# Replacements in a nanobody against an SP-RING-type domain-containing protein

The target was a metazoan SP-RING-type domain-containing protein.

Target sequence: KRWFQSNNDDSIQQTGILVSLKCPITFKRIQLPARGADCKHIQCFDLQSYLQLNCDRGTWRCPVCNNSAQLEGLEVDQYIWGILSGVNNNKMEVEEITIDPSANWKAHSRETDEEASLSSF

Starting nanobody, numbered sequentially along the chain: QVQLQESGGGLVQAGGSLRLSCAVSGSILRILMADWYRQAPGKQRELVASLGTFDRTNYADSVKGRFTITRDNAKNTVYLQMNSLKPEDTAVYYCHALAVVLTRSGKLSHYWGQGTQVTVSS

In silico complex, binder last:
């Protein structure tokens, strides 16, 4: 939603943004999707995995964009969290999704099969 | 509003046990980390036990083997089981939590309780 507005004003340079539901730290399903305050991307990392990575001796850098992502600036993305909850509740084997400018999403697959769900949160 | 409320403190004889509870109320999504601190009269506040992400625990050397920190996510409550209590454990015990609150952005915030007195007599 706001990511399309902040990154691109043209009406259709992208029909949708590809977003992974897997954490770039662990390569496992994100449980609590988070970003830092300075991140300029929709892609999230898993909050608890990020905290575990940084608790002892961490640089506190976003694994997606390498911007500073200090503890006090971390935020859970409630839109992506809603999507993950829906995917998990329906036991869908979805690793990536496409999000369009209207904030609708669908499962991404190699064959562009029928989406697992269209949901509004 | 999110609030932490400690309970379970009181007077106990040396060698006894207490279980402190820290209940988190309000619109909270998840407790991510929790700690127990204590402050004895005339001393600095010290970390006693911590419960990190994925329930990793750490303890101050002075309580290792005697105290256990746990939590119950269904009740949004953190516990400190204190066994083999000594007069040196006399202090006000404070609960601290790092938690996610359901707001417009889902920010992480630190929350503190007001403390509960534990007194261990000889």
């Amino acid at each position: 939603k706001r990511w399309f507005q902040s990154n691109n004003d043209d009406s259709i340079q992208q029909t949708g943004i590809l977003v992974s539901l897997k954490c770039p730290i662990t390569f496992k399903r994100i449980q609590l999707p988070a970003r830092g305050a300075d991140c300029k991307h929709i892609q999230c990392f898993d909050l608890q995995s990020y905290l575990q990575l940084n608790c002892d001796r961490g640089t506190w850098r976003c694994p997606v964009c390498n911007n500073s992502a200090q503890l006090e600036g971390l935020e859970v993305d409630q839109y992506i969290w809603g999507i993950l909850s829906g995917v998990n509740n329906n036991k869908m084997e979805v690793e990536e999704i496409t999000i369009d400018p209207s904030a609708n999403w669908k499962a991404h697959s190699r064959e562009t099969d029928e989406e697992a769900s269209l949901s509004s949160f | 509003q999110v609030q932490l409320q400690e309970s379970g403190g009181g007077l106990v004889q040396a060698g006894g046990s207490l279980r402190l509870s820290c209940a988190v109320s309000g619109s909270i999504l998840r407790i991510l980390m929790a700690d127990w601190y204590r402050q004895a009269p005339g001393k600095q506040r010290e970390l006693v036990a911590s419960l990190g992400t994925f329930d990793r625990t750490n303890y101050a050397d002075s309580v290792k083997g005697r105290f256990t920190i746990t939590r119950d996510n269904a009740k949004n409550t953190v516990y400190l089981q204190m066994n083999s209590l000594k007069p040196e454990d006399t202090a006000v015990y404070y609960c601290h939590a790092l938690a996610v609150v359901l707001t417009r952005s889902g920010k992480l915030s630190h929350y503190w309780g007001q403390g509960t007195q534990v007194t261990v007599s000889s």

Nothing was measured experimentally; all structures and binding outcomes were computational predictions.

## 1. F54E

The first mutant put glutamate in place of CDR2's Phe54, which lay against target Gln48, Ser49 and Gln52. Predicted recognition of the target was far poorer than in the starting design. No reliable pose emerged; a charged side chain probably could not substitute for a ring covering this helix.

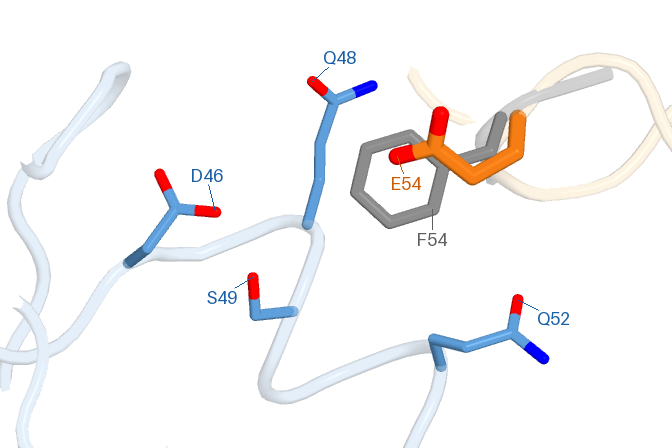
F54E beside target Asp46, Gln48, Ser49 and Gln52, with the old side chain gray, the new one orange and target residues blue. In every panel, a dashed line is a polar contact in that particular model; the text goes by what most predictions agree on, which may be fewer bonds.

## 2. S105R, G106L, K107R, L108V

In CDR3, Ser105 grazed the target, Gly106 paired backbones with target Val76, Lys107 touched target Glu75, and Leu108 met target Leu47 and Leu74. Predicted binding rose, and all four replacements were kept.

Arg105 formed a salt bridge with Glu75, while Arg107 made little contact. Leu106 kept the backbone bond and covered target Val76, Gln78 and Trp81. Val108 retained the packing and paired backbones with Leu74, and binder Arg104 gained a backbone hydrogen bond to Gln78. Together, the changes probably secured CDR3 along the target's strand.

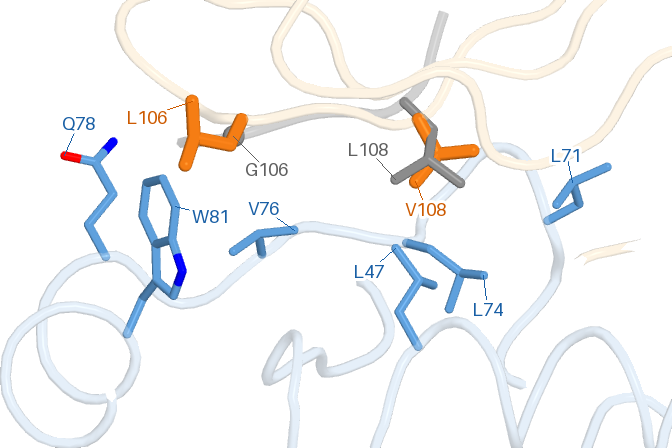
G106L and L108V with target Leu47, Leu74, Val76, Gln78 and Trp81.

## 3. M33Q, L98F, V108Y

CDR1's Met33 touched target Cys55, CDR3's Leu98 met target Leu51 and Leu71, and binder Val108 sat against target Leu47 and Leu74. With these replacements, computed binding got much worse. The complex could not be modelled confidently; the two rings may have crowded the leucine patch.

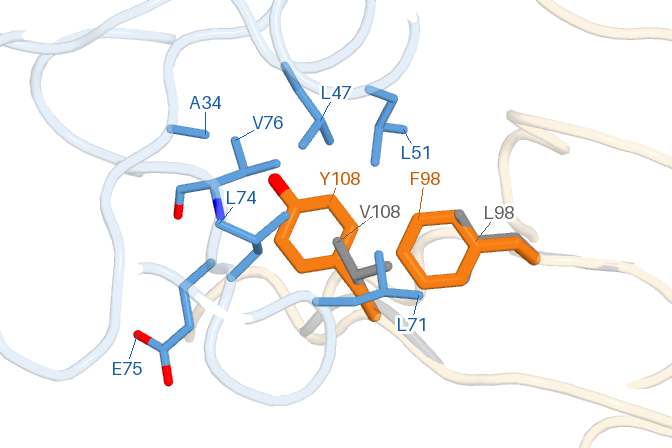
V108Y and L98F laid onto the earlier pose, near target Leu47, Leu51, Leu71 and Leu74.

## 4. T53P

CDR2's Thr53 hydrogen-bonded with target Gln48 and rested against it and Leu51. Carrying proline, the nanobody was predicted to bind more strongly than the best design so far, and the replacement stayed. Pro53 contacted target Gln48, Leu51 and Gln52. Its ring's fit against the helix apparently outweighed losing the hydrogen bonds and binder Met33's contact with target Cys55.

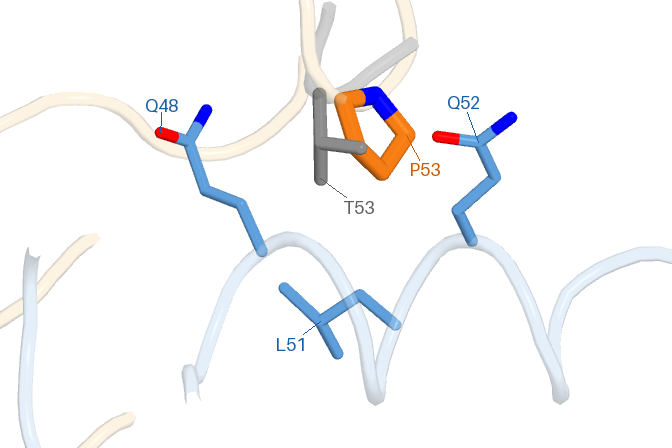
T53P with target Gln48, Leu51 and Gln52.

## 5. I28V, T103G, H110A

Ile28 in CDR1 and Thr103 and His110 in CDR3 had no persistent target contacts. This mutant's modelled binding was stronger than that of the best design so far, and it was carried forward. Of the three, only Gly103 even brushed the target, at Gln78, so the contacts did not explain the gain.

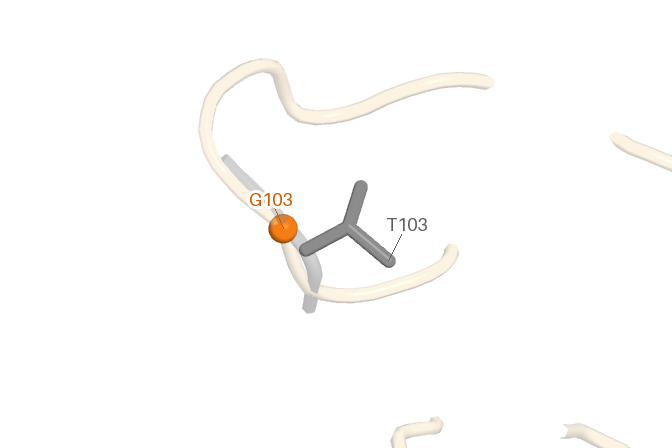
T103G, with no target residue close enough to draw.

## 6. V108W

Binder Val108 nestled against target Leu47 and Leu74, pairing backbones with the latter. The predicted effect of tryptophan was a large reduction in binding. There was no dependable pose, but the indole was probably too bulky for a site that had accepted leucine and valine.

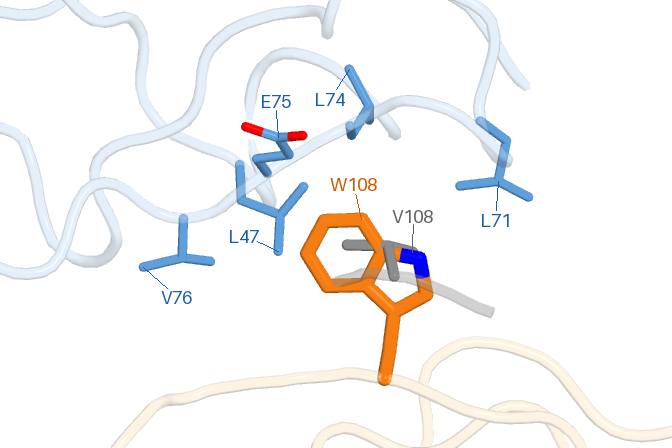
V108W among target Leu47, Leu71, Leu74 and Val76.

## 7. R30G, R56N, V108S

CDR1's Arg30 leaned on target Leu32, CDR2's Arg56 skimmed target Gln52, and binder Val108 held target Leu47 and Leu74. In this mutant, predicted recognition was far poorer. No convincing pose was found. Serine would offer the leucines little nonpolar surface, though losing the arginines may also have mattered.

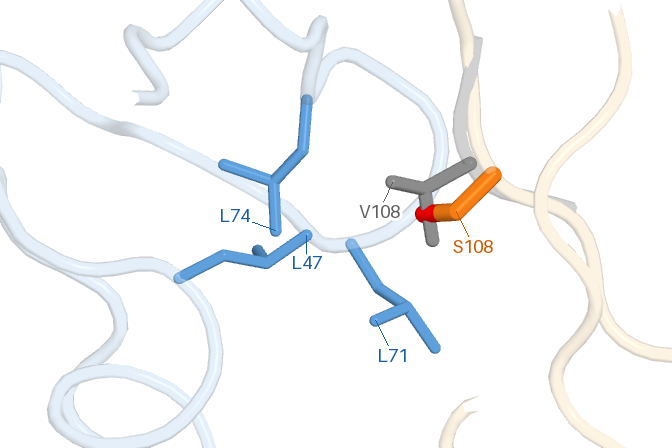
V108S laid onto the earlier pose, beside target Leu47, Leu71 and Leu74.

## 8. L29M, L32W, V108I

In CDR1, Leu29 touched target Trp81 and Leu32 met target Leu47 and Leu51; CDR3's Val108 contacted target Leu47 and Leu74. Given these replacements, computed binding dropped sharply. The nanobody could not be placed reliably. Crowding by the new tryptophan was plausible, but this mutant did not separate the three effects.

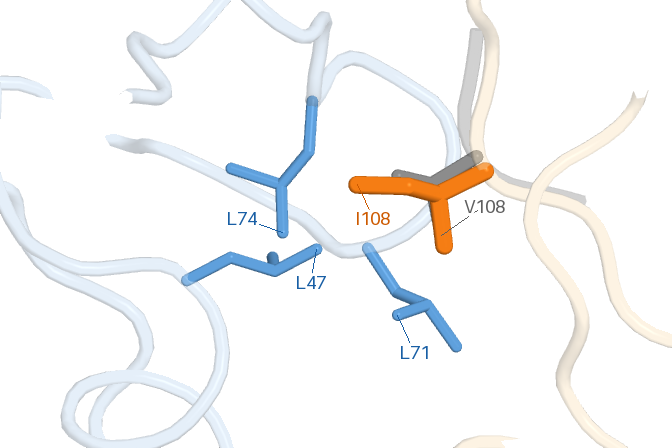
V108I with target Leu47, Leu71 and Leu74.

## 9. V100T

CDR3's Val100 rested on target Val76. With threonine there, predicted binding got worse. Thr100 only grazed target Leu32, Leu47 and Val76. Since the shape was nearly unchanged, the likely cost was putting a hydroxyl in hydrophobic surroundings.

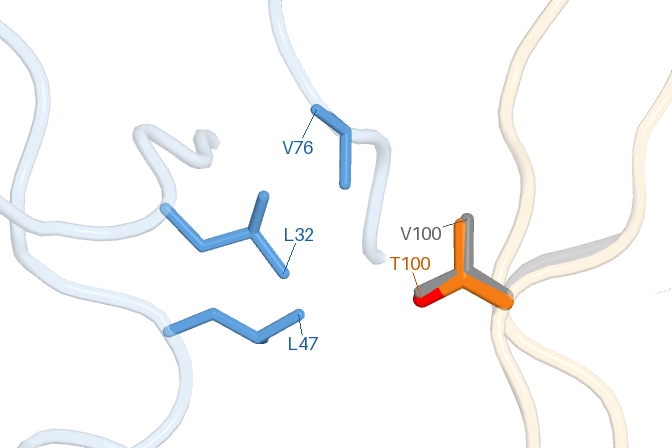
V100T with target Leu32, Leu47 and Val76.

## 10. P53E

Binder Pro53 lay across target Gln48, Leu51 and Gln52. Carrying glutamate, the nanobody was expected to bind far more weakly than the best design so far. Glu53 retained only Gln52, and binder Phe54 lost target Ser49. A flexible, charged side chain seemingly unseated CDR2 from the helix.

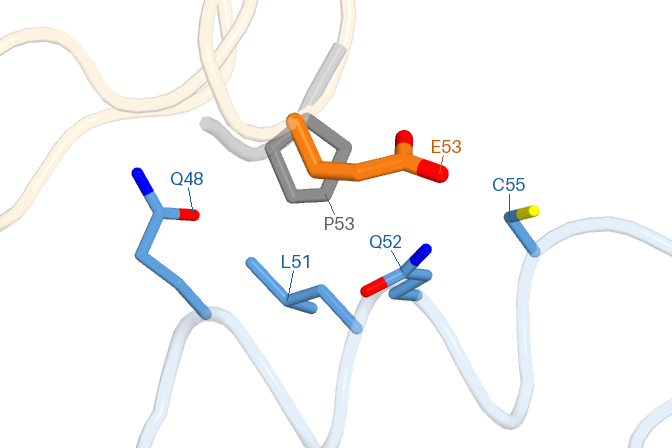
P53E with target Gln48, Leu51, Gln52 and Cys55.

## 11. R30D, G103Y, L106D

Binder Arg30 touched target Leu32; in CDR3, Gly103 brushed target Gln78 and Leu106 covered target Val76, Gln78 and Trp81. Modelled binding here was much weaker than that of the best design so far.

Asp30 and Tyr103 made no lasting contact, and binder Pro53 lost target Gln48. Asp106 kept the backbone pairing and hydrogen-bonded to Gln78, but no longer packed against Val76 or Trp81. That lost hydrophobic cover probably contributed.

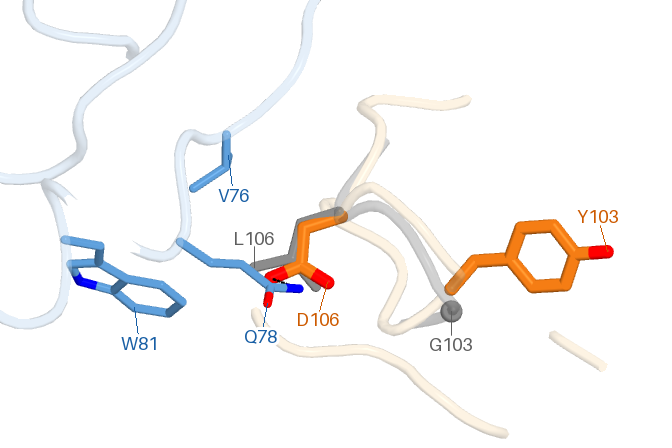
L106D and G103Y with target Val76, Gln78 and Trp81.

## 12. F54Y, V100M, R105K

On the binder, Phe54 covered target Gln48, Ser49 and Gln52, Val100 touched target Val76, and Arg105 formed a salt bridge with target Glu75. The computed effect of replacing them was a reduction in binding.

Tyr54 hydrogen-bonded to target Asp46 and Ser49 but lost Gln52. Met100 reached target Leu32, Leu47, Val76 and Trp81, and Lys105 kept the bridge. These plentiful contacts did not readily explain the decline, though burying a hydroxyl or ordering methionine can be costly.

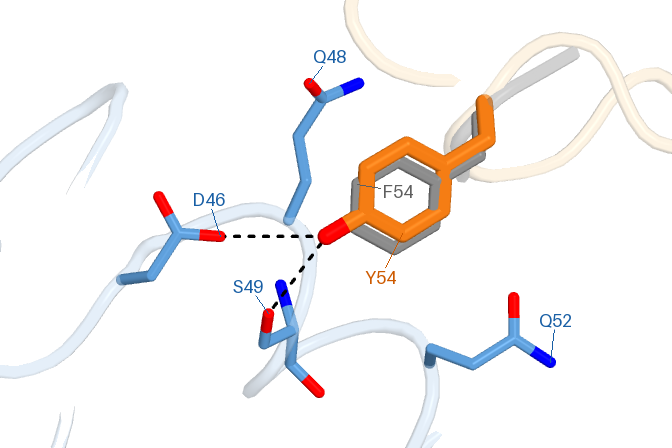
F54Y with target Asp46, Gln48, Ser49 and Gln52.

## 13. L106G

This reversion removed the binder side chain covering target Val76, Gln78 and Trp81. Predicted recognition was poorer. Gly106 still paired backbones with Val76 but made none of the packing, suggesting that leucine's side chain contributed in its own right.

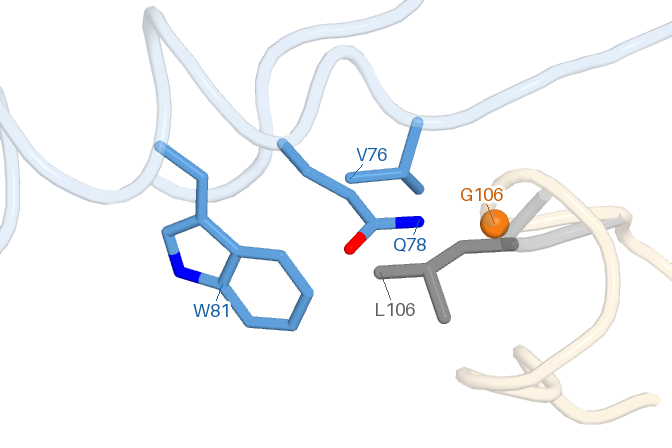
L106G with target Val76, Gln78 and Trp81.

## 14. L98A, V100I, L102I

In CDR3, Leu98 met target Leu51 and Leu71, Val100 touched target Val76, and Leu102 had no stable contact. Predicted binding rose, and all three replacements were kept.

Ala98 retained Leu71, Ile100 added target Leu47, and Ile102 remained uninvolved. Binder Met33 and Val108 now reached Leu71 too, and Val108 gained a backbone bond with target Gly73. Trimming one side chain while enlarging another may have let CDR3 settle closer.

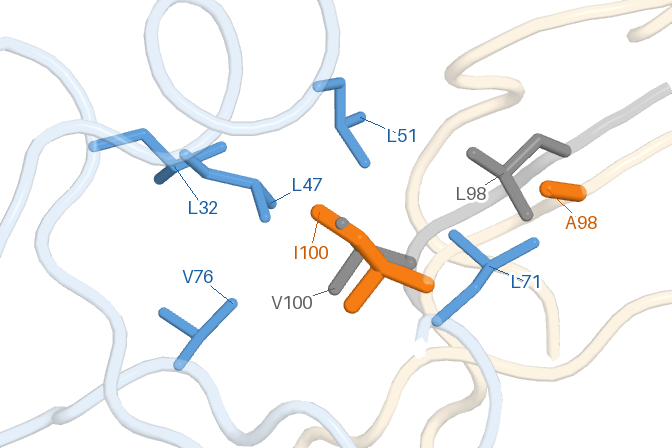
V100I and L98A with target Leu47, Leu51, Leu71 and Val76.

## 15. M33W, F54T, R104L

On the binder, Met33 contacted target Leu51 and Leu71, Phe54 covered target Gln48, Ser49 and Gln52, and Arg104 skimmed target Gln78. With these replacements, modelled binding got far worse.

Trp33 kept only Leu51, Thr54 offered just a hydrogen bond to Gln52, and Leu104 stayed marginal. Binder Pro53 gained a backbone hydrogen bond to Gln48, but Arg107 lost its packing against target Glu75, and Val108 its bond with target Gly73. Lost aromatic cover and added bulk at position 33 may both have hurt.

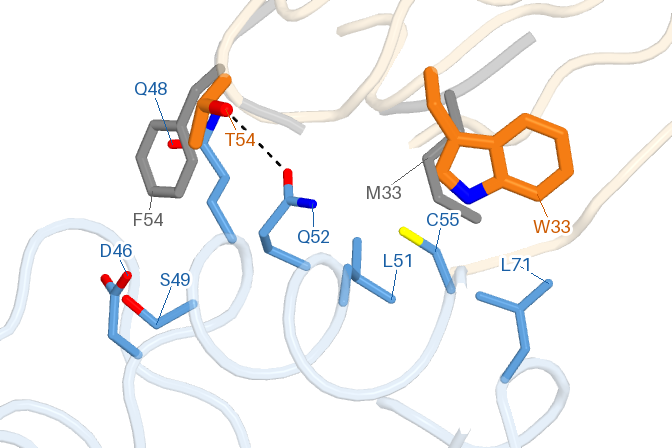
F54T and M33W with target Gln48, Ser49, Leu51, Gln52 and Leu71.

## 16. V108I

Binder Val108 touched target Leu47, Leu71 and Leu74 and paired backbones with Gly73 and Leu74. Carrying isoleucine, the nanobody was predicted to bind about as well as the best design so far, and valine stayed. Ile108 preserved those contacts, although binder Arg107 lost its packing against target Glu75. The extra carbon apparently fitted, pointing to the CDR1 replacements as the likelier trouble in mutant 8, albeit in a different background.

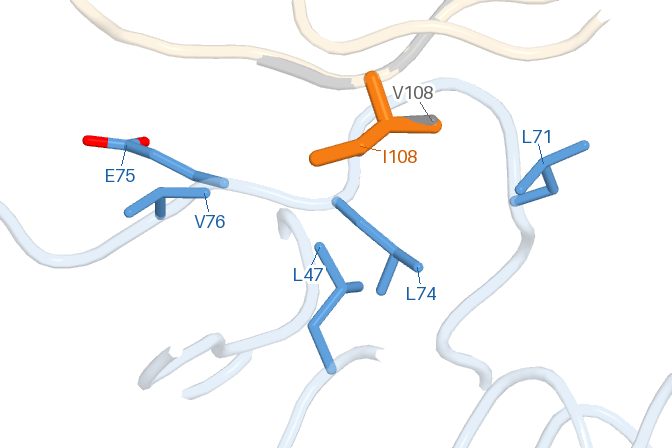
V108I with target Leu47, Leu71, Leu74 and Glu75.

## What the target wants from a binder

Mutant 14 was the best overall, with far better predicted binding than the start and a confidently modelled interface. It carried I28V, T53P, L98A, V100I, L102I, T103G, S105R, G106L, K107R, L108V and H110A.

Final sequence: QVQLQESGGGLVQAGGSLRLSCAVSGSVLRILMADWYRQAPGKQRELVASLGPFDRTNYADSVKGRFTITRDNAKNTVYLQMNSLKPEDTAVYYCHAAAIVIGRRLRVSAYWGQGTQVTVSS

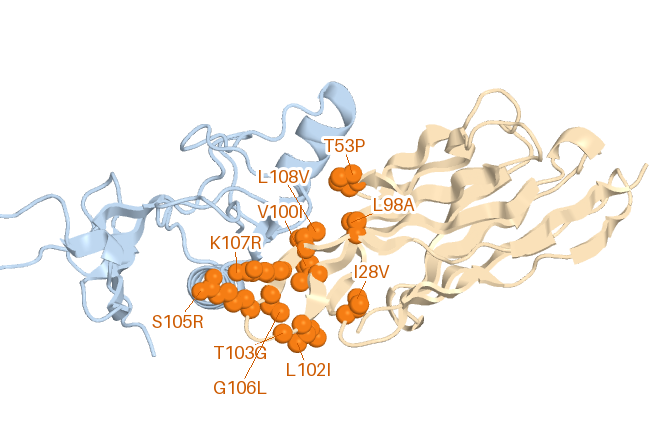
The final complex, with the target pale blue, the binder pale orange and side chains differing from the start as orange spheres.

The predictions favored a CDR3 that paired backbones with target Gly73, Leu74 and Val76 and covered the adjoining hydrophobic surface with aliphatic side chains: leucine at 106, valine or isoleucine at 108, and isoleucine at 100 alongside alanine at 98. At the edge, binder Arg105 and Arg107 formed salt bridges with target Glu75, while Ser109 and the Ala110 backbone hydrogen-bonded to target Glu72, though these contributions were never isolated.

Against the helix bearing target Gln48 and Gln52, the models favored compact Pro53 and aromatic Phe54. CDR1's Leu29, Leu32 and Met33 completed the nonpolar cover over target Trp81, Leu47, Leu51 and Leu71.

The predictions disfavored glutamate at binder position 53 or 54, threonine at 100, glycine at 106 and tryptophan at 108. Combinations that traded packing at 54 or 106 for side-chain hydrogen bonds were also predicted to bind less well.